# Edits to a minibinder against a DUF4365 domain-containing protein

The target was a DUF4365 domain-containing protein from Bacteroidota.

Target sequence: MEFLGRVGKRKIYYLQVRSHPEWANSLPKNDWIAFTIAHKEDEELIPPIVKKCIDKNVSYTCSSGELADLTEDYFDEEVLWRSIDENEFGNNSILITTAHRDFEEGFWFSSAVAHDDKFDLNQVVCIDATKRNTKVLLIKLIEKINKGWLPPESWLSN

Starting binder sequence: EYYRQLLRILRIAEKVLDKRGIDVDEIRSESERFRWFYDKMENGNATPEEVREFKRLVREKVLER

A model of the two together, with the target as the first chain:
Amino acid sequence: MEFLGRVGKRKIYYLQVRSHPEWANSLPKNDWIAFTIAHKEDEELIPPIVKKCIDKNVSYTCSSGELADLTEDYFDEEVLWRSIDENEFGNNSILITTAHRDFEEGFWFSSAVAHDDKFDLNQVVCIDATKRNTKVLLIKLIEKINKGWLPPESWLSN
Amino acid sequence: EYYRQLLRILRIAEKVLDKRGIDVDEIRSESERFRWFYDKMENGNATPEEVREFKRLVREKVLER
Repeated sequence: MEFLGRVGKRKIYYLQVRSHPEWANSLPKNDWIAFTIAHKEDEELIPPIVKKCIDKNVSYTCSSGELADLTEDYFDEEVLWRSIDENEFGNNSILITTAHRDFEEGFWFSSAVAHDDKFDLNQVVCIDATKRNTKVLLIKLIEKINKGWLPPESWLSN
Repeated sequence: EYYRQLLRILRIAEKVLDKRGIDVDEIRSESERFRWFYDKMENGNATPEEVREFKRLVREKVLER
């Protein structure tokens, strides 16, 4: 897992699932945000990514890529199914999930907007399920956001 | 705190059903049992056991598709 920089005080990490067989071992244990990137060809990787994130107590997930909605659905369903037998009622273990059609808006949301009143979500792990070179895109986007870039309002309202 | 947790669970379940194209109001009209547990969730009156049963009913509806 590679450190890419900070958006404000929030630390940004990157990993590519396909190039690291033991990728889940480096995930944080608590108080972290997952920014996932998955396209149509990566669908088979979504279930294991979802399960490992939840195993590691992810607090907030922001899904992106062509399969953003499907990834969010898998997160929501897995959390709901696990909670049937675990009697999670009364605990603050319900995961917050979002899906983002636009890659840059999704990363901006995960790095600058997502928050929890009870927990200090001080790190984002960008979990790249693709074979593409998204690390370079993320580094440039970190710089852009720190200089004050905001997504176009049309991306937020639609 | 208890009521807030019930509402979070209910919202997640509604989101799951909606994403699967499942009409919650249709289930509530067709199943007295589902409506009973749904209403208890919505009103903040569900016991922990009733919450678990509501979750099982939601899973059942998802799997029927």

All structures and binding outcomes here were computed predictions, and none came from measurement.

## Trial 1: Arg20 to His

When the binder took on Arg20 to His, in helix 1, the predicted result was better binding than the starting design. Arg20 had formed a salt bridge with the target's Glu77. His20 kept that partner, hydrogen bonding to it and also resting against it. Elsewhere, the binder's Leu6 lost contact with target Phe89, and its Lys55 lost a hydrogen bond to the backbone of target Ser83.

A compact ring that can donate a hydrogen bond may have fitted beside the glutamate better than a long, flexible arginine. This design became the baseline, the best so far and the one on which further edits were made.

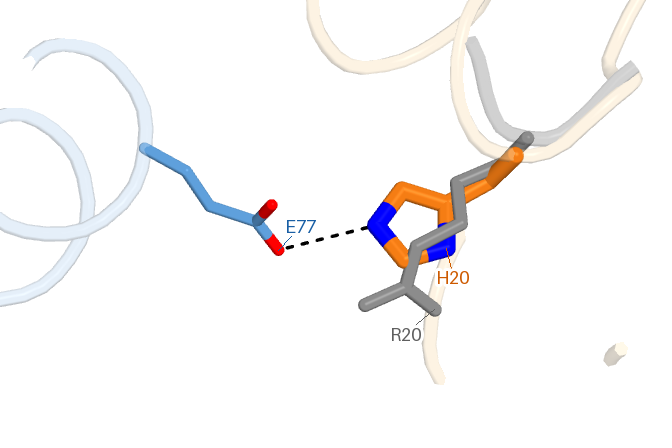
Arg20 to His beside target Glu77, with the old binder laid onto the new pose, the old side chain in gray, the new one in orange and the target residue in blue. Here and below, any dashes link polar atoms that lie close in one sampled model; a bond that most other predictions lack is treated as absent in the text.

## Trial 2: Arg52 to Gln

Relative to the baseline, Arg52 to Gln in helix 4 was predicted to bind better. Arg52 had only grazed the target loop residues Ile84, Glu86 and Asn87. Gln52 hydrogen bonded to the backbone of target Ser83 and Asp85 and lay against Ile84. The binder's Arg56 also gained a salt bridge with target Asp85.

Where a helix gives way to a loop, as the target's did here, backbone groups are often left free to take a partner. The shorter glutamine, whose amide can both donate and accept hydrogen bonds, seemed well placed to meet them. The edit was carried forward.

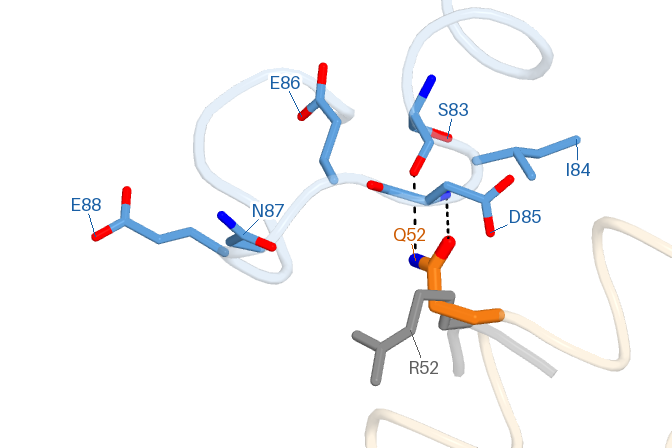
Arg52 to Gln beside the target stretch from Ser83 to Glu88.

## Trial 3: His20 to Asn

His20 to Asn seemed to diminish the modelled affinity. The histidine's hydrogen bond and packing with target Glu77 disappeared, and Asn20 found no lasting partner. The salt bridge with target Asp76 passed from the binder's Lys15 to its Arg8, and binder Val16 lost contact with target Leu80.

Asparagine can also donate a hydrogen bond, but it probably lacked the reach or shape to do so here. The baseline kept His20.

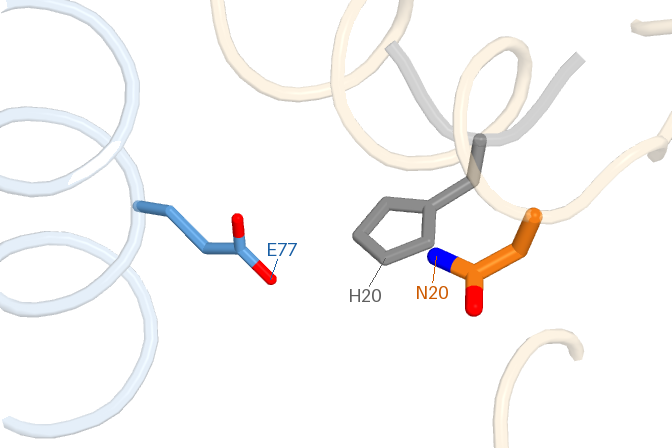
His20 to Asn beside target Glu77.

## Trial 4: Arg8 to Phe

Arg8 to Phe, in helix 1, amounted to a setback for predicted binding. Arg8 had lain against target Ile94 and hydrogen bonded to the backbone of target Leu95. Phe8 kept the Ile94 contact, but its ring could not supply the hydrogen bond. The binder also lost the salt bridge from Lys15 to target Asp73 and the hydrogen bond from Gln52 to the backbone of target Asp85.

This suggested that nonpolar contact alone was not enough at position 8. Arg8 stayed.

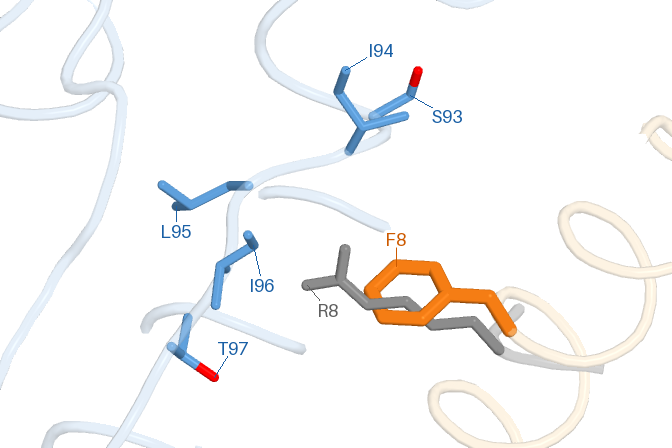
Arg8 to Phe beside the target stretch from Ser93 to Thr97.

## Trial 5: Arg59 to Met

The design with Arg59 to Met, in helix 4, underperformed the baseline by a wide margin in the predictions. Arg59 had rested against the target's Trp81 and Ile84. With methionine, the binder could not be placed reliably on the target, so no new contacts could be read.

Methionine resembles the nonpolar stem of arginine but lacks its flat, charged tip. That tip may have mattered beside a tryptophan ring on an acidic surface. The edit was dropped.

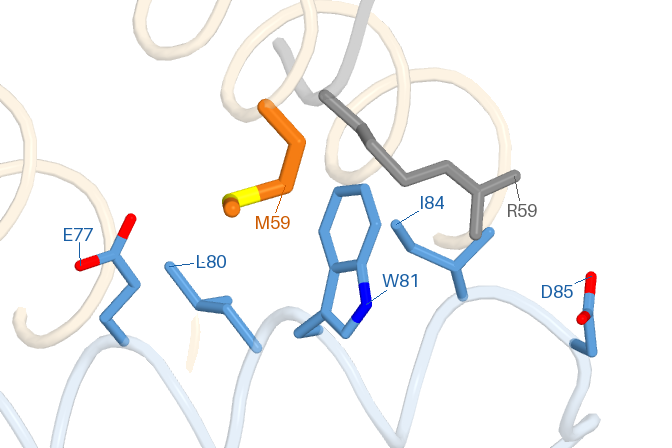
Arg59 to Met with target Glu77, Leu80, Trp81, Ile84 and Asp85.

## Trial 6: Arg59 to Leu

Computed against the baseline, Arg59 to Leu came out strongly negative for binding. Where the arginine had met target Trp81 and Ile84, the leucine variant gave no dependable binding arrangement.

Both target residues are hydrophobic, yet neither a flexible nor a branched hydrophobic side chain replaced arginine. Its charge, its length or both probably contributed. The baseline was unchanged.

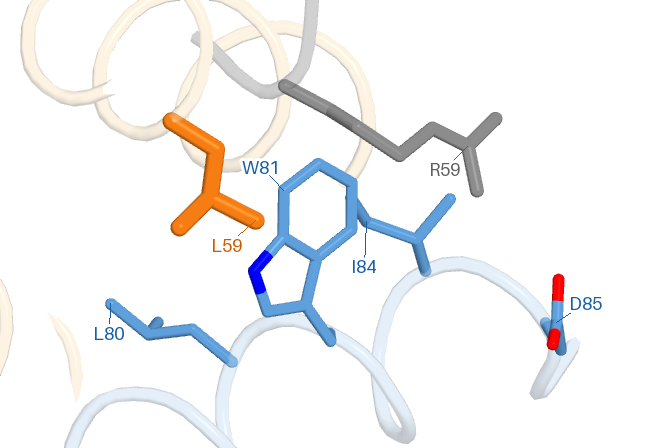
Arg59 to Leu with target Leu80, Trp81, Ile84 and Asp85.

## Trial 7: Lys15 to Met and Lys19 to Arg

When the binder took on Lys15 to Met and Lys19 to Arg, both in helix 1, the result was an improvement in predicted binding. Lys15 had formed salt bridges with target Glu72, Asp73 and Asp76, whereas Met15 simply lay against Asp73. Arg19 kept the salt bridge that Lys19 had made with target Glu77 and added contact with target Tyr74. The binder's Val16 lost its packing with target Leu80, as did its His20 with target Glu77.

Arginine's flat tip may have suited a spot offering both an acid and an aromatic ring. Exposed lysine salt bridges often contribute little because water competes for the charges, which could explain why their loss was tolerated. Neither edit was tried alone, so the gain belonged to the pair, and both entered the baseline.

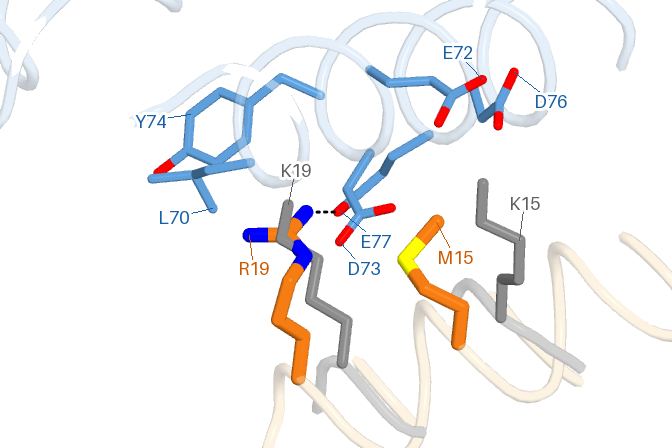
Lys15 to Met and Lys19 to Arg with target Leu70, Glu72, Asp73, Tyr74, Asp76 and Glu77.

## Trial 8: Gln5 to Met and Gln52 to Arg

Relative to the baseline, Gln5 to Met with Gln52 to Arg was expected to bind far worse. Gln5, in helix 1, had held no consistent contact, while Gln52 had hydrogen bonded to the backbone of target Ser83 and Asp85. The variant's position on the target was too uncertain to assign contacts.

Loss of those hydrogen bonds was the likelier cause, although this trial alone could not separate the edits. Neither was kept.

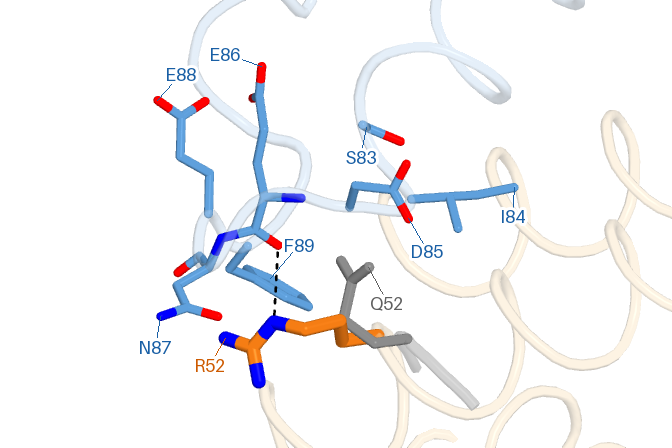
Gln52 to Arg beside the target stretch from Ser83 to Phe89.

## Trial 9: Arg8 to Asn

Arg8 to Asn appeared to cut the predicted affinity sharply. In this baseline, Arg8 linked two parts of the target, through a salt bridge with Asp76 in a helix and a hydrogen bond to the backbone of Leu95 in a loop. The asparagine variant yielded no trustworthy model of the complex.

Asparagine is polar but short and uncharged. Together with the phenylalanine result, this suggested that the site favored a long, positively charged hydrogen bond donor. Arg8 was retained.

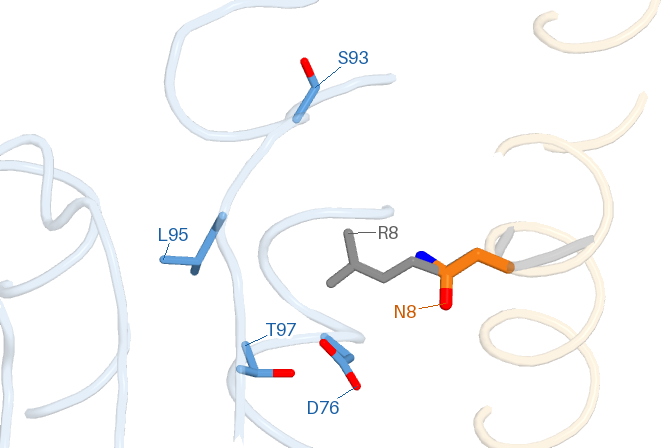
Arg8 to Asn, with the variant laid onto the earlier design's pose, beside target Asp76, Ser93, Leu95 and Thr97.

## Trial 10: Gln5 to Met

Gln5 to Met alone amounted to a roughly neutral change in predicted binding. Gln5 had lacked a regular partner, and Met5 only brushed target Ser93, as might be expected at the rim of an interface. This pointed further toward Gln52 to Arg as the source of the loss in trial 8. The baseline kept Gln5.

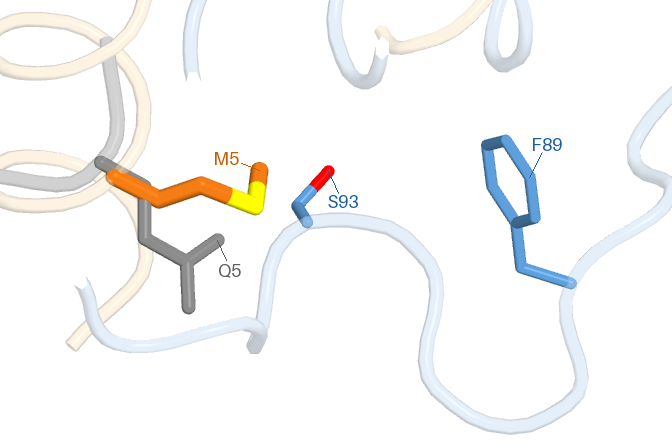
Gln5 to Met with target Phe89 and Ser93.

## Trial 11: Pro48 to Glu

The design with Pro48 to Glu, in helix 4, about matched the baseline in computed binding. Neither residue made a persistent contact with the target. That probably explained why an added negative charge had no evident cost, even against such an acidic partner. The edit was not carried forward.

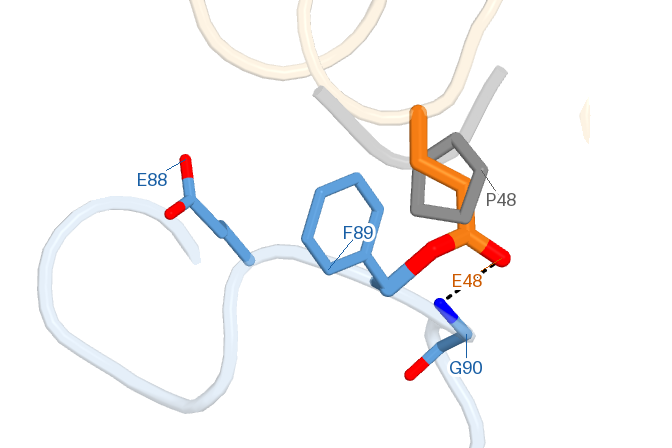
Pro48 to Glu with target Glu88, Phe89 and Gly90.

## Trial 12: Ile9 to Leu and Gln52 to Arg

Computed against the baseline, Ile9 to Leu with Gln52 to Arg was heavily unfavorable for binding. Ile9, in helix 1, had made only glancing contact with target Leu80, while Gln52 had held the backbone of target Ser83 and Asp85. No reliable placement emerged for the variant.

As in trial 8, a large loss accompanied arginine at position 52, though a contribution from the accompanying edit could not be excluded. Both edits were discarded.

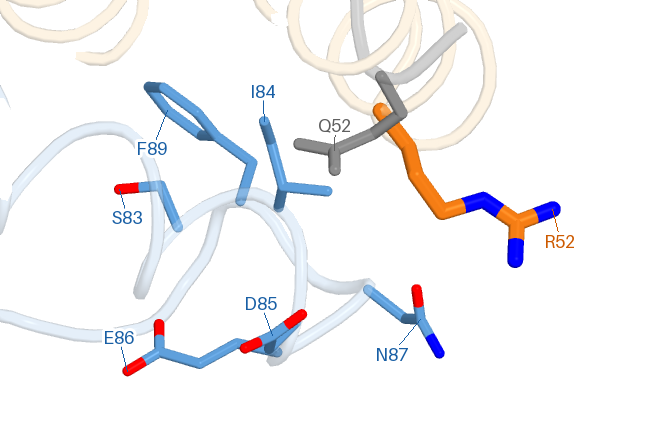
Gln52 to Arg with target Ser83 through Asn87 and Phe89.

## Trial 13: Arg59 to Leu

When Arg59 to Leu was made in the baseline that now carried Met15 and Arg19, the predicted result was a large loss of binding. Arg59 had still rested against target Trp81 and Ile84, and the leucine variant again had no well-defined position on the target. The edits in helix 1 had apparently not relieved the dependence on this arginine, which stayed.

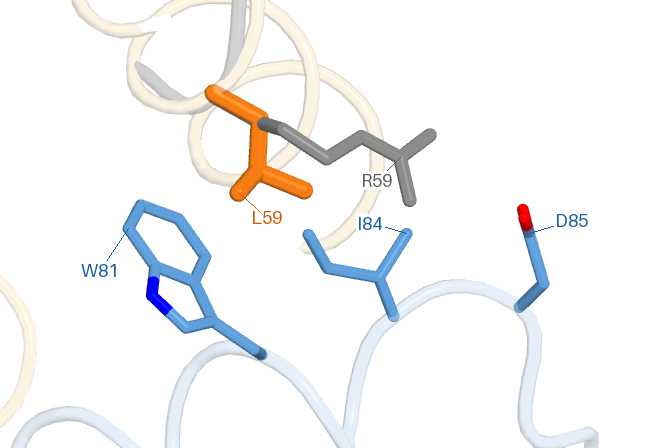
Arg59 to Leu, with the variant laid onto the earlier design's pose, beside target Trp81, Ile84 and Asp85.

## Trial 14: Gln52 to Arg

Relative to the baseline, Gln52 to Arg alone was predicted to bind far worse. It removed the amide that had bonded to the backbone of target Ser83 and Asp85, and the complex could no longer be modelled with confidence.

This edit was therefore enough to produce a loss like those in trials 8 and 12. The loss was also more pronounced than the gain from the opposite edit in trial 2, a difference the contacts did not explain. Gln52 remained.

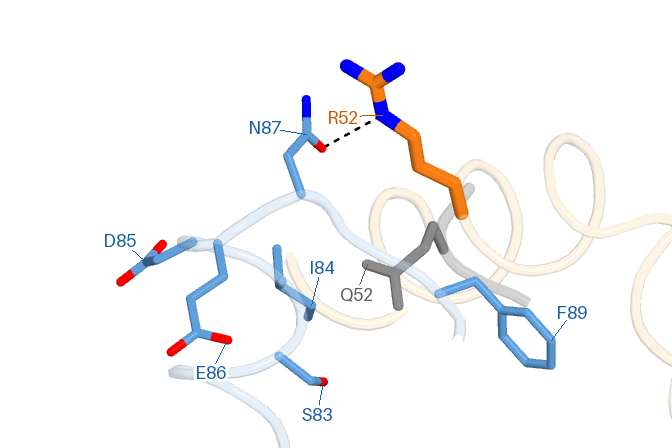
Gln52 to Arg beside target Ser83, Ile84, Asp85, Glu86, Asn87 and Phe89.

## Trial 15: Val51 to Thr and Gln52 to Arg

Val51 to Thr with Gln52 to Arg, both in helix 4, seemed to diminish the computed affinity greatly. Neither valine nor threonine at position 51 engaged the target consistently. Arg52 lay against target Ile84 and Asp85 but made none of the glutamine's backbone hydrogen bonds.

Arginine formed no salt bridge here despite the nearby acids, which supported the inference that backbone hydrogen bonding mattered more than charge at position 52. Neither edit was kept.

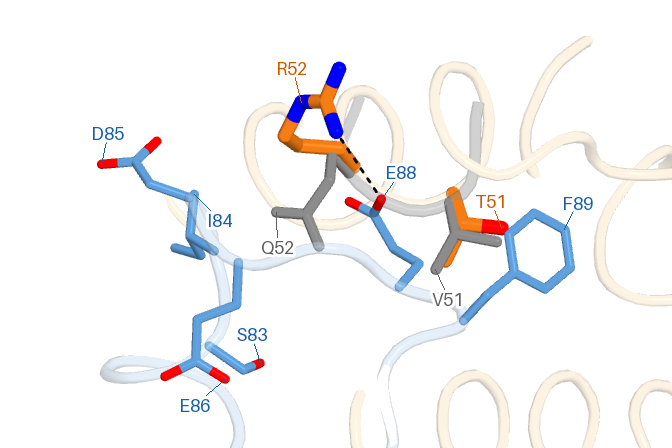
Val51 to Thr and Gln52 to Arg with target Ser83 through Glu86, Glu88 and Phe89.

## Trial 16: Ile9 to Leu

Ile9 to Leu alone was about neutral for predicted binding. Both side chains only skimmed target Leu80, and exchanging one isomer for the other at so slight a contact probably altered little. The baseline kept Ile9.

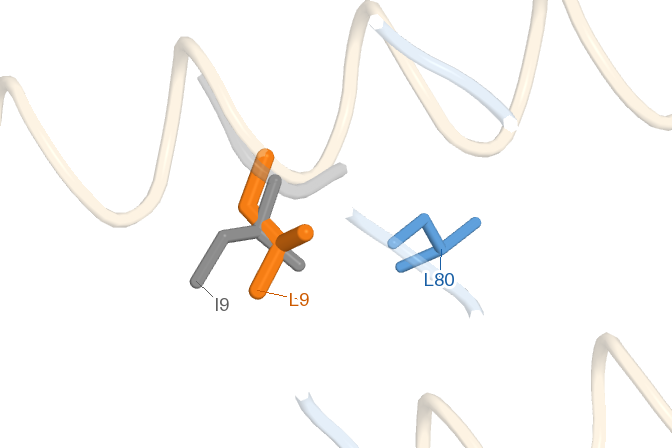
Ile9 to Leu beside target Leu80.

## The final design: Arg20 to His, Arg52 to Gln, Lys15 to Met and Lys19 to Arg

The best design was the one from trial 7. It was predicted to bind far better than the starting design, and its interface was modelled with confidence.

Final binder sequence: EYYRQLLRILRIAEMVLDRHGIDVDEIRSESERFRWFYDKMENGNATPEEVQEFKRLVREKVLER

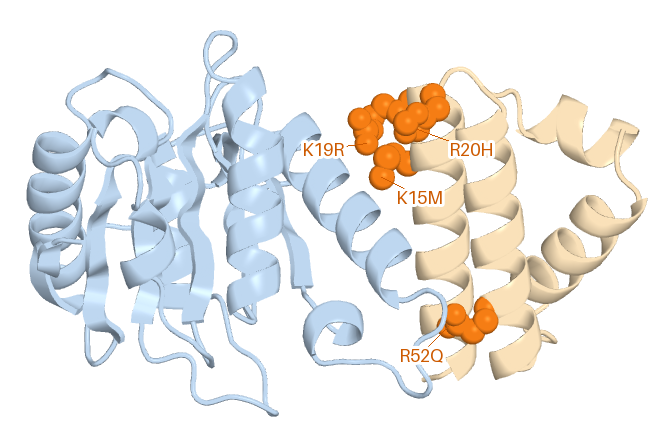
The whole final complex, with the target in pale blue, the binder in pale orange and the side chains that differ from the start as orange spheres.

## What the predictions favored against this target

Along binder helix 1, the predictions favored side chains that could reach and hydrogen bond to the target's acids. Arg8 joined target Asp76 to the Leu95 backbone, and His20 served target Glu77 better than arginine or asparagine did. Met15 and Arg19 were favored as a pair, facing target Asp73, Tyr74 and Glu77.

Along helix 4, they favored a neutral amide at position 52 for the backbone of target Ser83 and Asp85, and arginine at position 59 against target Trp81 and Ile84. The binder's Ile12, Val16, Val58 and Val62 supplied nonpolar contact around target Leu80 and Trp81, while its Lys55 and Arg56 bonded to target Ser83 and Asp85, respectively. These supporting positions were never edited, so their preferences remained untested.

The edits to avoid were methionine or leucine at binder position 59, arginine at 52 and asparagine at 8, all with large predicted losses, followed by phenylalanine at 8 and asparagine at 20. The single edits at positions 5, 9 and 48, which had little or no contact with the target, made little predicted difference.